Changing a minibinder against a DUF3828 protein

The target is a DUF3828 domain-containing protein from Paraburkholderia.

Target sequence: MRRLISTFVLALSALMFSHPGFGAESQNTAESQVSAFYTWFMKHDNDTTYPLREPAIEQYVAKDTIARLKDEYARSGPPGDVDYFLKVQDYDTQDWLTHIKTHHAIDLNGVTVVPVTFGSKDQVSVLVFMRKIGGQWRITKVDDTRDYK

Starting binder: MSEDDFTPVRLMIPEEDENGEPVGEFRLRLWFSPDLETVYVDPDRPEGEPLDFEEVEEVPFGDRVLEAVREYADPEDVREAEELNRRRDERR

Predicted complex (target, then binder):
Amino acid sequence: MRRLISTFVLALSALMFSHPGFGAESQNTAESQVSAFYTWFMKHDNDTTYPLREPAIEQYVAKDTIARLKDEYARSGPPGDVDYFLKVQDYDTQDWLTHIKTHHAIDLNGVTVVPVTFGSKDQVSVLVFMRKIGGQWRITKVDDTRDYK
Amino acid sequence: MSEDDFTPVRLMIPEEDENGEPVGEFRLRLWFSPDLETVYVDPDRPEGEPLDFEEVEEVPFGDRVLEAVREYADPEDVREAEELNRRRDERR
């Protein structure tokens, strides 16, 4: 019974992706959505504005993730004393706004991982975990690329 | 639940610069559950750092995961993942 339902759903999903370039949804890859998010983020991270507090963040980040981050911030402040999404305390906004590099996404059967590198010189990389929710790629988690040595 | 019950597989994904030259790698760790239905995904972290089950992403065991393993894991880990998949097929 349940095996037949799974096969039917997979076939429908394949049809939705068979026409690239049709509509906004067919143009939005995980990579492009992450790039748009970090561009928006860095433009809204200033003395008077913080992106987690902006309603527009719901266009990019999963609702459950936003709720958890707001709750953690209210109790303890930012984990690790760094920004959750950038994994650093300070950054060169002018350099980073023009140097957001998305690497090739890794599709893991419902989760897509996009490695992202910021900056032209003293570069920082993160791993962005995404799911397609309501037809849009949304960030569910961001991890740093801590020392592998 | 204990990470000792899971089978770890590391993925090493090439990092390339703007010219396509290799400059490093990104690392992920897959944790195959003992029930052979679920895989947890986390960054590969320094030796000794434990898996945080509250922070990991969870996906079904399936063909896309196996394709990633075949592409990015060491041959020994590929063989292990293929054996897990064979056992899953036998139980289904």

All structures and outcomes here are computed, not measured, and real binding may differ.

Round 1. Do E15->Q, L28->W and V65->I strengthen the binder's hold on the target?

Prediction: No, binding gets far weaker, with no reliable pose. In the parent (the best design so far, here the starting binder), strand residue L28 rests against target V113, helix residue V65 meets target L108, and E15 makes only glancing contact. Tryptophan may be too bulky, but the three effects cannot be separated.

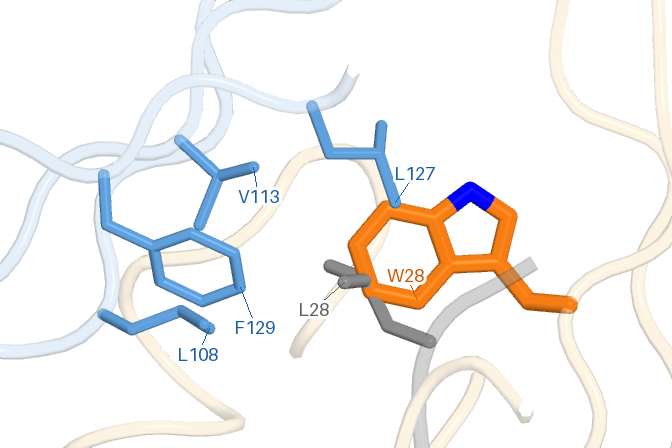
L28->W is overlaid on the parent's pose near target L108, V113, L127 and F129, with the old side chain gray, the new one orange and target residues blue. Here and below, any dashes link polar atoms that lie close in one sampled model; the text follows the consensus of the predictions, so the two can differ.

Round 2. Will the variant with I13->L and D17->E bind worse?

Prediction: Yes, far worse, and its placement is uncertain. The parent's I13, in the first strand, lies against target I106, while the backbone of loop residue D17 hydrogen-bonds to target K101. Both substitutions are conservative, and these contacts do not explain so large a drop.

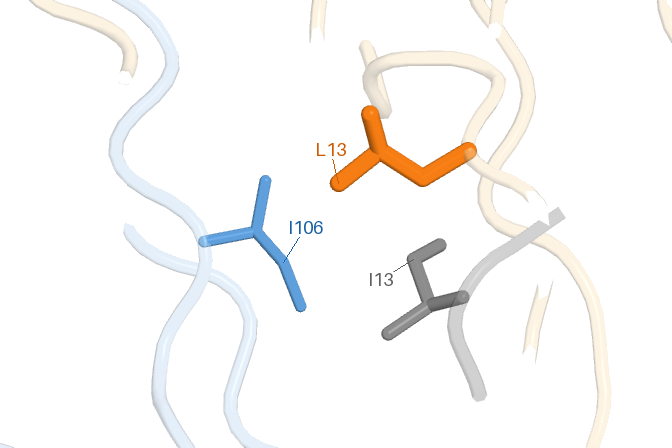
I13->L is overlaid on the parent's pose beside target I106.

Round 3. What happens to binding with D42->H, R45->E and E49->Y?

Prediction: It likely falls sharply, and no dependable pose emerges. The parent's D42, in the third strand, grazes target K141, and loop residues R45 and E49 have no lasting partner. Removing an acid near K141 or adding one near target D143 could be unfavorable.

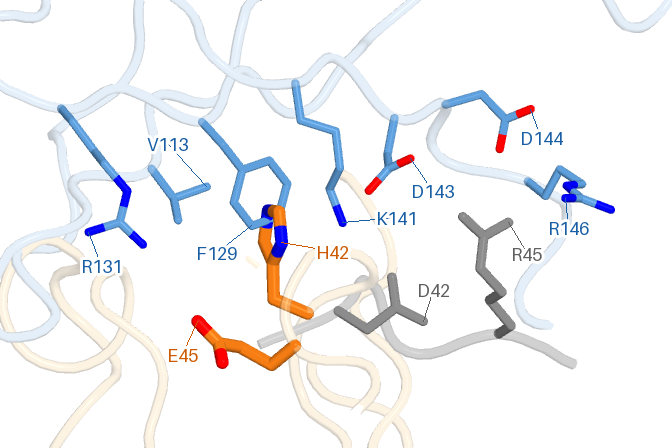
R45->E and D42->H are overlaid on the parent's pose, with target residues including R131, K141, D143 and D144.

Round 4. Do L28->R and R64->L tighten the binder's grip?

Prediction: No, binding gets much weaker, with no convincing pose. Arginine puts a charge where L28 meets the nonpolar target V113, which is plausibly costly. Leucine cannot make the salt bridge that R64, in the first helix, forms with target D107.

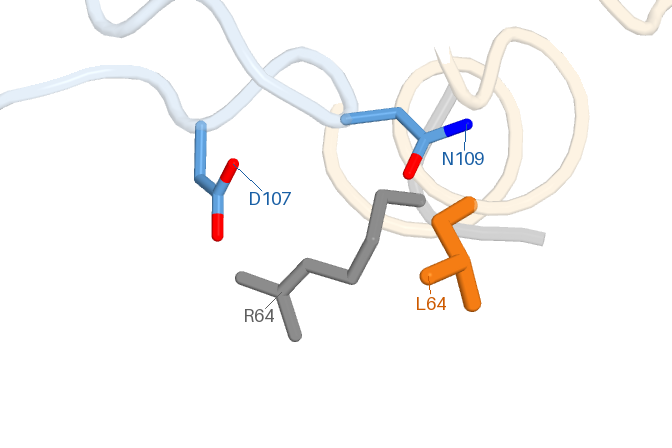
R64->L is overlaid on the parent's pose near target D107 and N109.

Round 5. Is the variant with I13->F and E55->Q going to bind worse?

Prediction: Yes, much worse, again without a trustworthy pose. An aromatic ring may fit poorly where I13 meets target I106. Loop residue E55 hydrogen-bonds to target K141 through its backbone, which glutamine could also do, so position 13 is the likelier suspect.

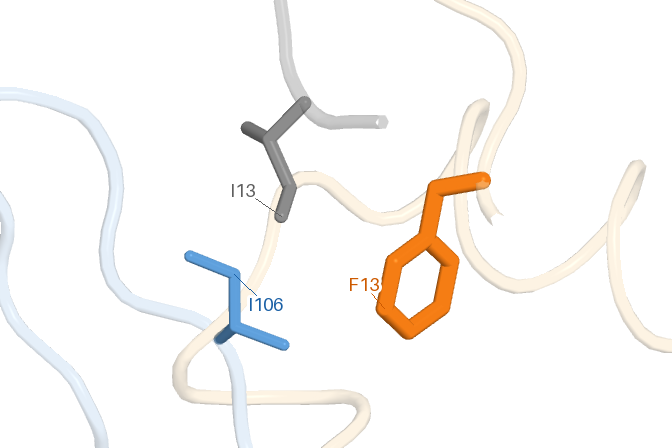
I13->F is overlaid on the parent's pose beside target I106.

Round 6. What becomes of binding with D44->E and R64->E?

Prediction: It likely goes up, and this variant becomes the parent. Loop position 44 only brushes target Y148 before and after. Position 64 gives up its salt bridge and puts an acid near target D107, yet it gains contact with target L108 and hydrogen-bonds to target N109 through both side chain and backbone. Binder P60, G62 and V65 also gain contacts with N109. A closer fit around this target loop seems to outweigh the charge repulsion.

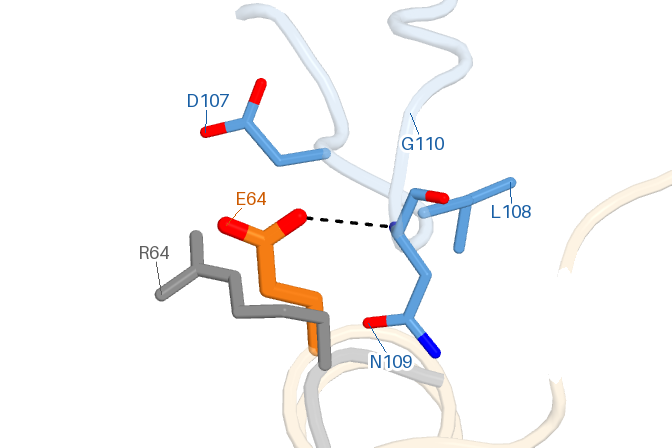
R64->E is shown with target D107, L108, N109 and G110.

Round 7. Do V56->D, D63->I and Y72->W strengthen binding?

Prediction: No, it gets far weaker. Positions 56 and 63 lose their light contacts with target K141 and N109, respectively, while W72 in the first helix still meets target I106. Binder L30 gains contact with target L108, but L28 leaves target V113, P60 stops resting on N109, and E55 loses its hydrogen bond to K141. The interface appears to loosen in several places.

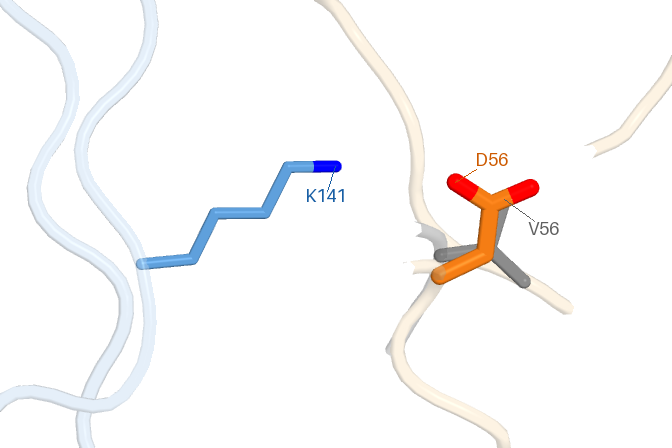
V56->D is shown with target K141.

Round 8. Will the variant with I13->V, P43->A and R45->K bind worse?

Prediction: No, better, and all three substitutions carry forward into the new parent. The smaller V13 and A43 keep their contacts with target I106 and D143, respectively. Where R45 had no regular partner, K45 forms a salt bridge with D143. That pairing is a plausible source of the gain, though it is not tested alone.

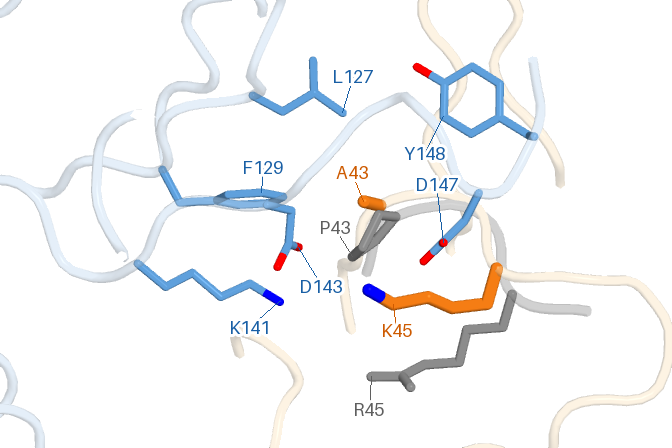
P43->A and R45->K are shown with target residues including K141, D143, D147 and Y148.

Round 9. What happens to binding with E25->D and E55->K?

Prediction: It likely stays put, so the parent is kept. The shorter D25, in the second strand, still skims target Y148 but no longer reaches target K149. K55 removes an acid near target D143 and keeps the backbone hydrogen bond to target K141, suggesting that the main chain matters more than charge here.

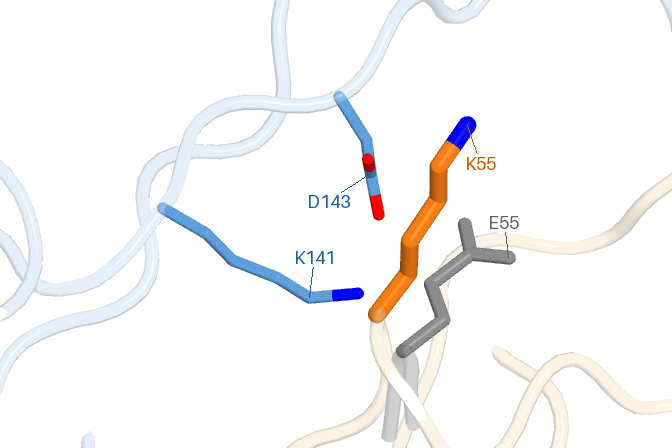
E55->K is shown with target K141 and D143.

Round 10. Do V65->M and Y72->L improve the binder's hold?

Prediction: No, binding gets weaker. L72 still meets target I106 and M65 still meets target L108, but position 65 loses its packing and hydrogen bond with target N109. Binder P60, G62 and E64 lose contacts there too, despite gains at target S125 and G110. The longer methionine may push the helix off the target loop.

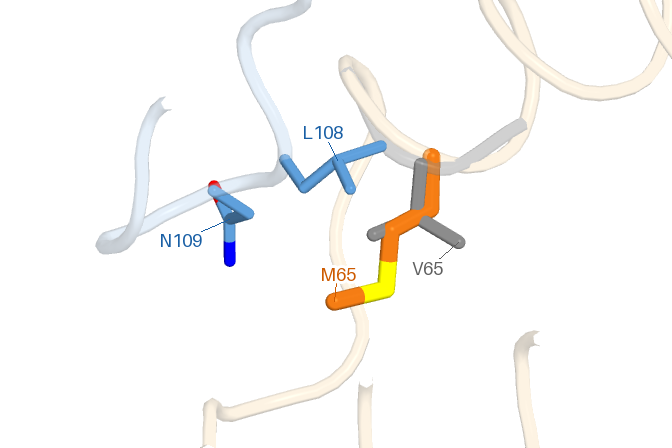
V65->M is shown with target L108 and N109.

Round 11. Is the variant with F6->L and V13->I going to bind worse?

Prediction: No, about equally, and the parent stays. Loop position 6 has no steady partner either way, and isoleucine meets target I106 as valine does. Both branch next to the backbone, a shape that suits strands and that the leucine and phenylalanine tried at position 13 lack.

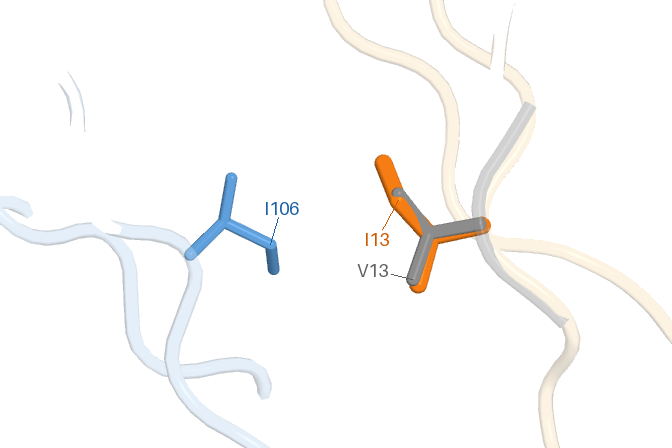
V13->I is shown with target I106.

Round 12. How does binding respond to L30->E, A43->S and E64->D?

Prediction: It likely drops steeply, leaving no credible pose. Glutamate puts a charge in the second strand, where L30 lightly touches the nonpolar target L108. Serine adds a hydroxyl where A43 meets target D143, and aspartate shortens the side chain that bonds to target N109. Any of these could contribute.

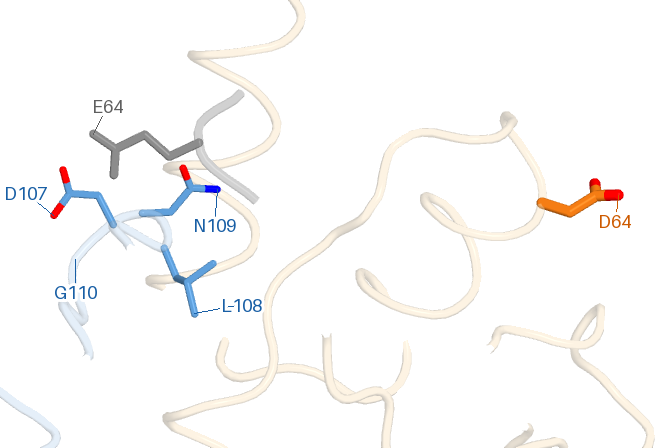
E64->D is overlaid on the parent's pose near target D107, L108, N109 and G110.

Round 13. Do E64->R and D89->R strengthen binding?

Prediction: No, it gets weaker. R64 restores the salt bridge with target D107 but loses the hydrogen bonds to target N109, and the contacts that P60, G62 and V65 gained in round 6 disappear. Position 89, in the second helix, has no lasting target contact, so this reversal points to E64 as the source of that earlier gain.

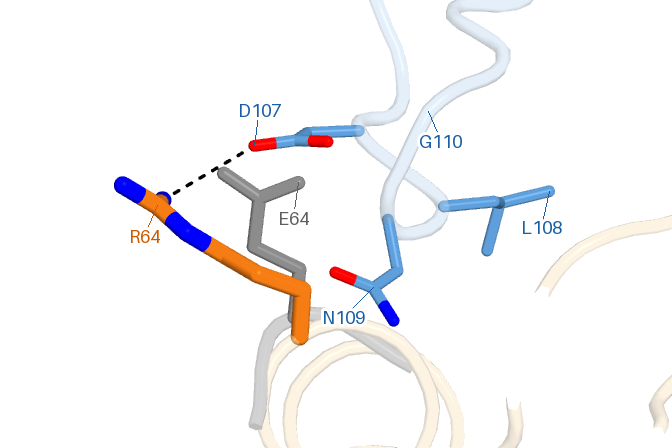
E64->R is shown with target D107, L108, N109 and G110.

Round 14. Will the variant with V41->Y and E64->Q bind worse?

Prediction: Yes, far worse, and the binder shifts position. Strand residue V41 rests on target L108 in the parent, but neither Y41 nor Q64 keeps a stable target contact. Binder E15 loses a salt bridge with target K149, and L28 leaves target F129. Tyrosine may be too large, although glutamine could share the blame.

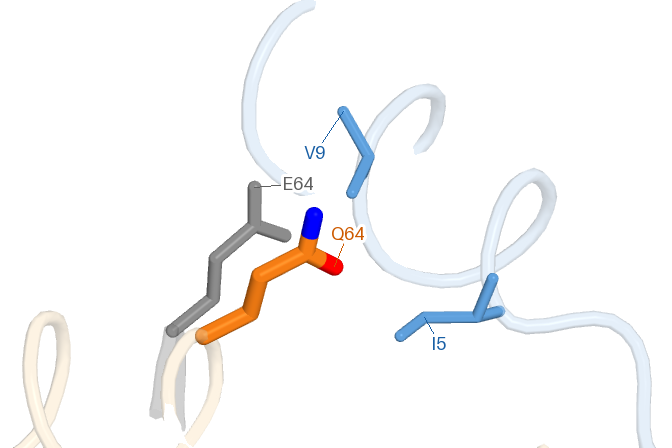
E64->Q is shown near target I5 and V9, with the parent overlaid on the new pose.

Round 15. What happens to binding with D42->Y, D63->Q and E64->D?

Prediction: It likely goes down. Tyrosine removes the salt bridge that the parent's D42 makes with target K141 and only grazes its neighbors. Q63 brushes target N109 as D63 does. D64 keeps its packing and backbone hydrogen bond, but its shorter side chain no longer bonds to the backbone of N109. Binder E15 also loses its pairing with target K149, so several losses may add up.

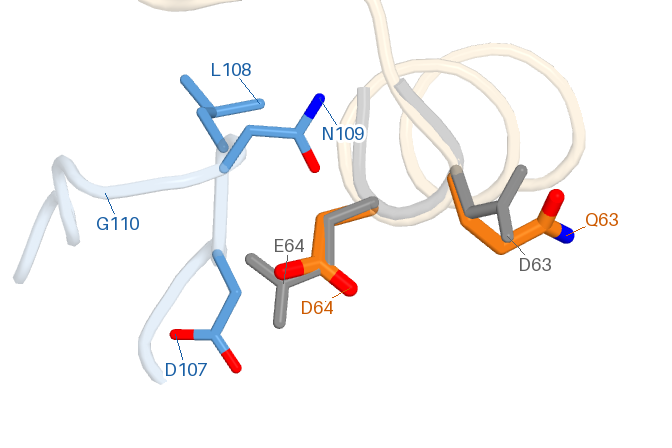
E64->D and D63->Q are shown with target D107, L108, N109 and G110.

The best design overall comes from round 8 and carries I13->V, P43->A, D44->E, R45->K and R64->E. It is predicted to bind far better than the starting binder, with a confidently modelled interface.

Final binder: MSEDDFTPVRLMVPEEDENGEPVGEFRLRLWFSPDLETVYVDAEKPEGEPLDFEEVEEVPFGDEVLEAVREYADPEDVREAEELNRRRDERR

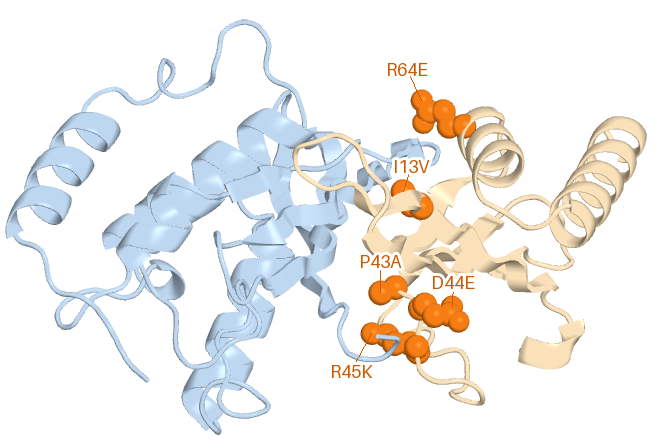
The whole final complex has the target in pale blue, the binder in pale orange and the side chains that differ from the start as orange spheres.

For this target, the predictions favor nonpolar binder side chains against the exposed strands: valine or isoleucine at 13 on target I106, L28 on target V113 and F129, and V41 and V65 on target L108. Binder F26, never varied, covers target H103, P115 and L127.

Around target N109, they favor glutamate at binder position 64, supported by P60, G62 and V65, even at the cost of a salt bridge with target D107. Elsewhere the favored design pairs opposite charges: binder E15, D42, K45 and E57 with target K149, K141, D143 and R131, respectively. Binder positions 16, 17, 55 and 58 contribute backbone hydrogen bonds.

The predictions argue against added bulk at binder positions 13, 28, 41 and 65, charge at 28 or 30, and replacing D42 or E64. Those warnings are inferences, because every variant combines several substitutions.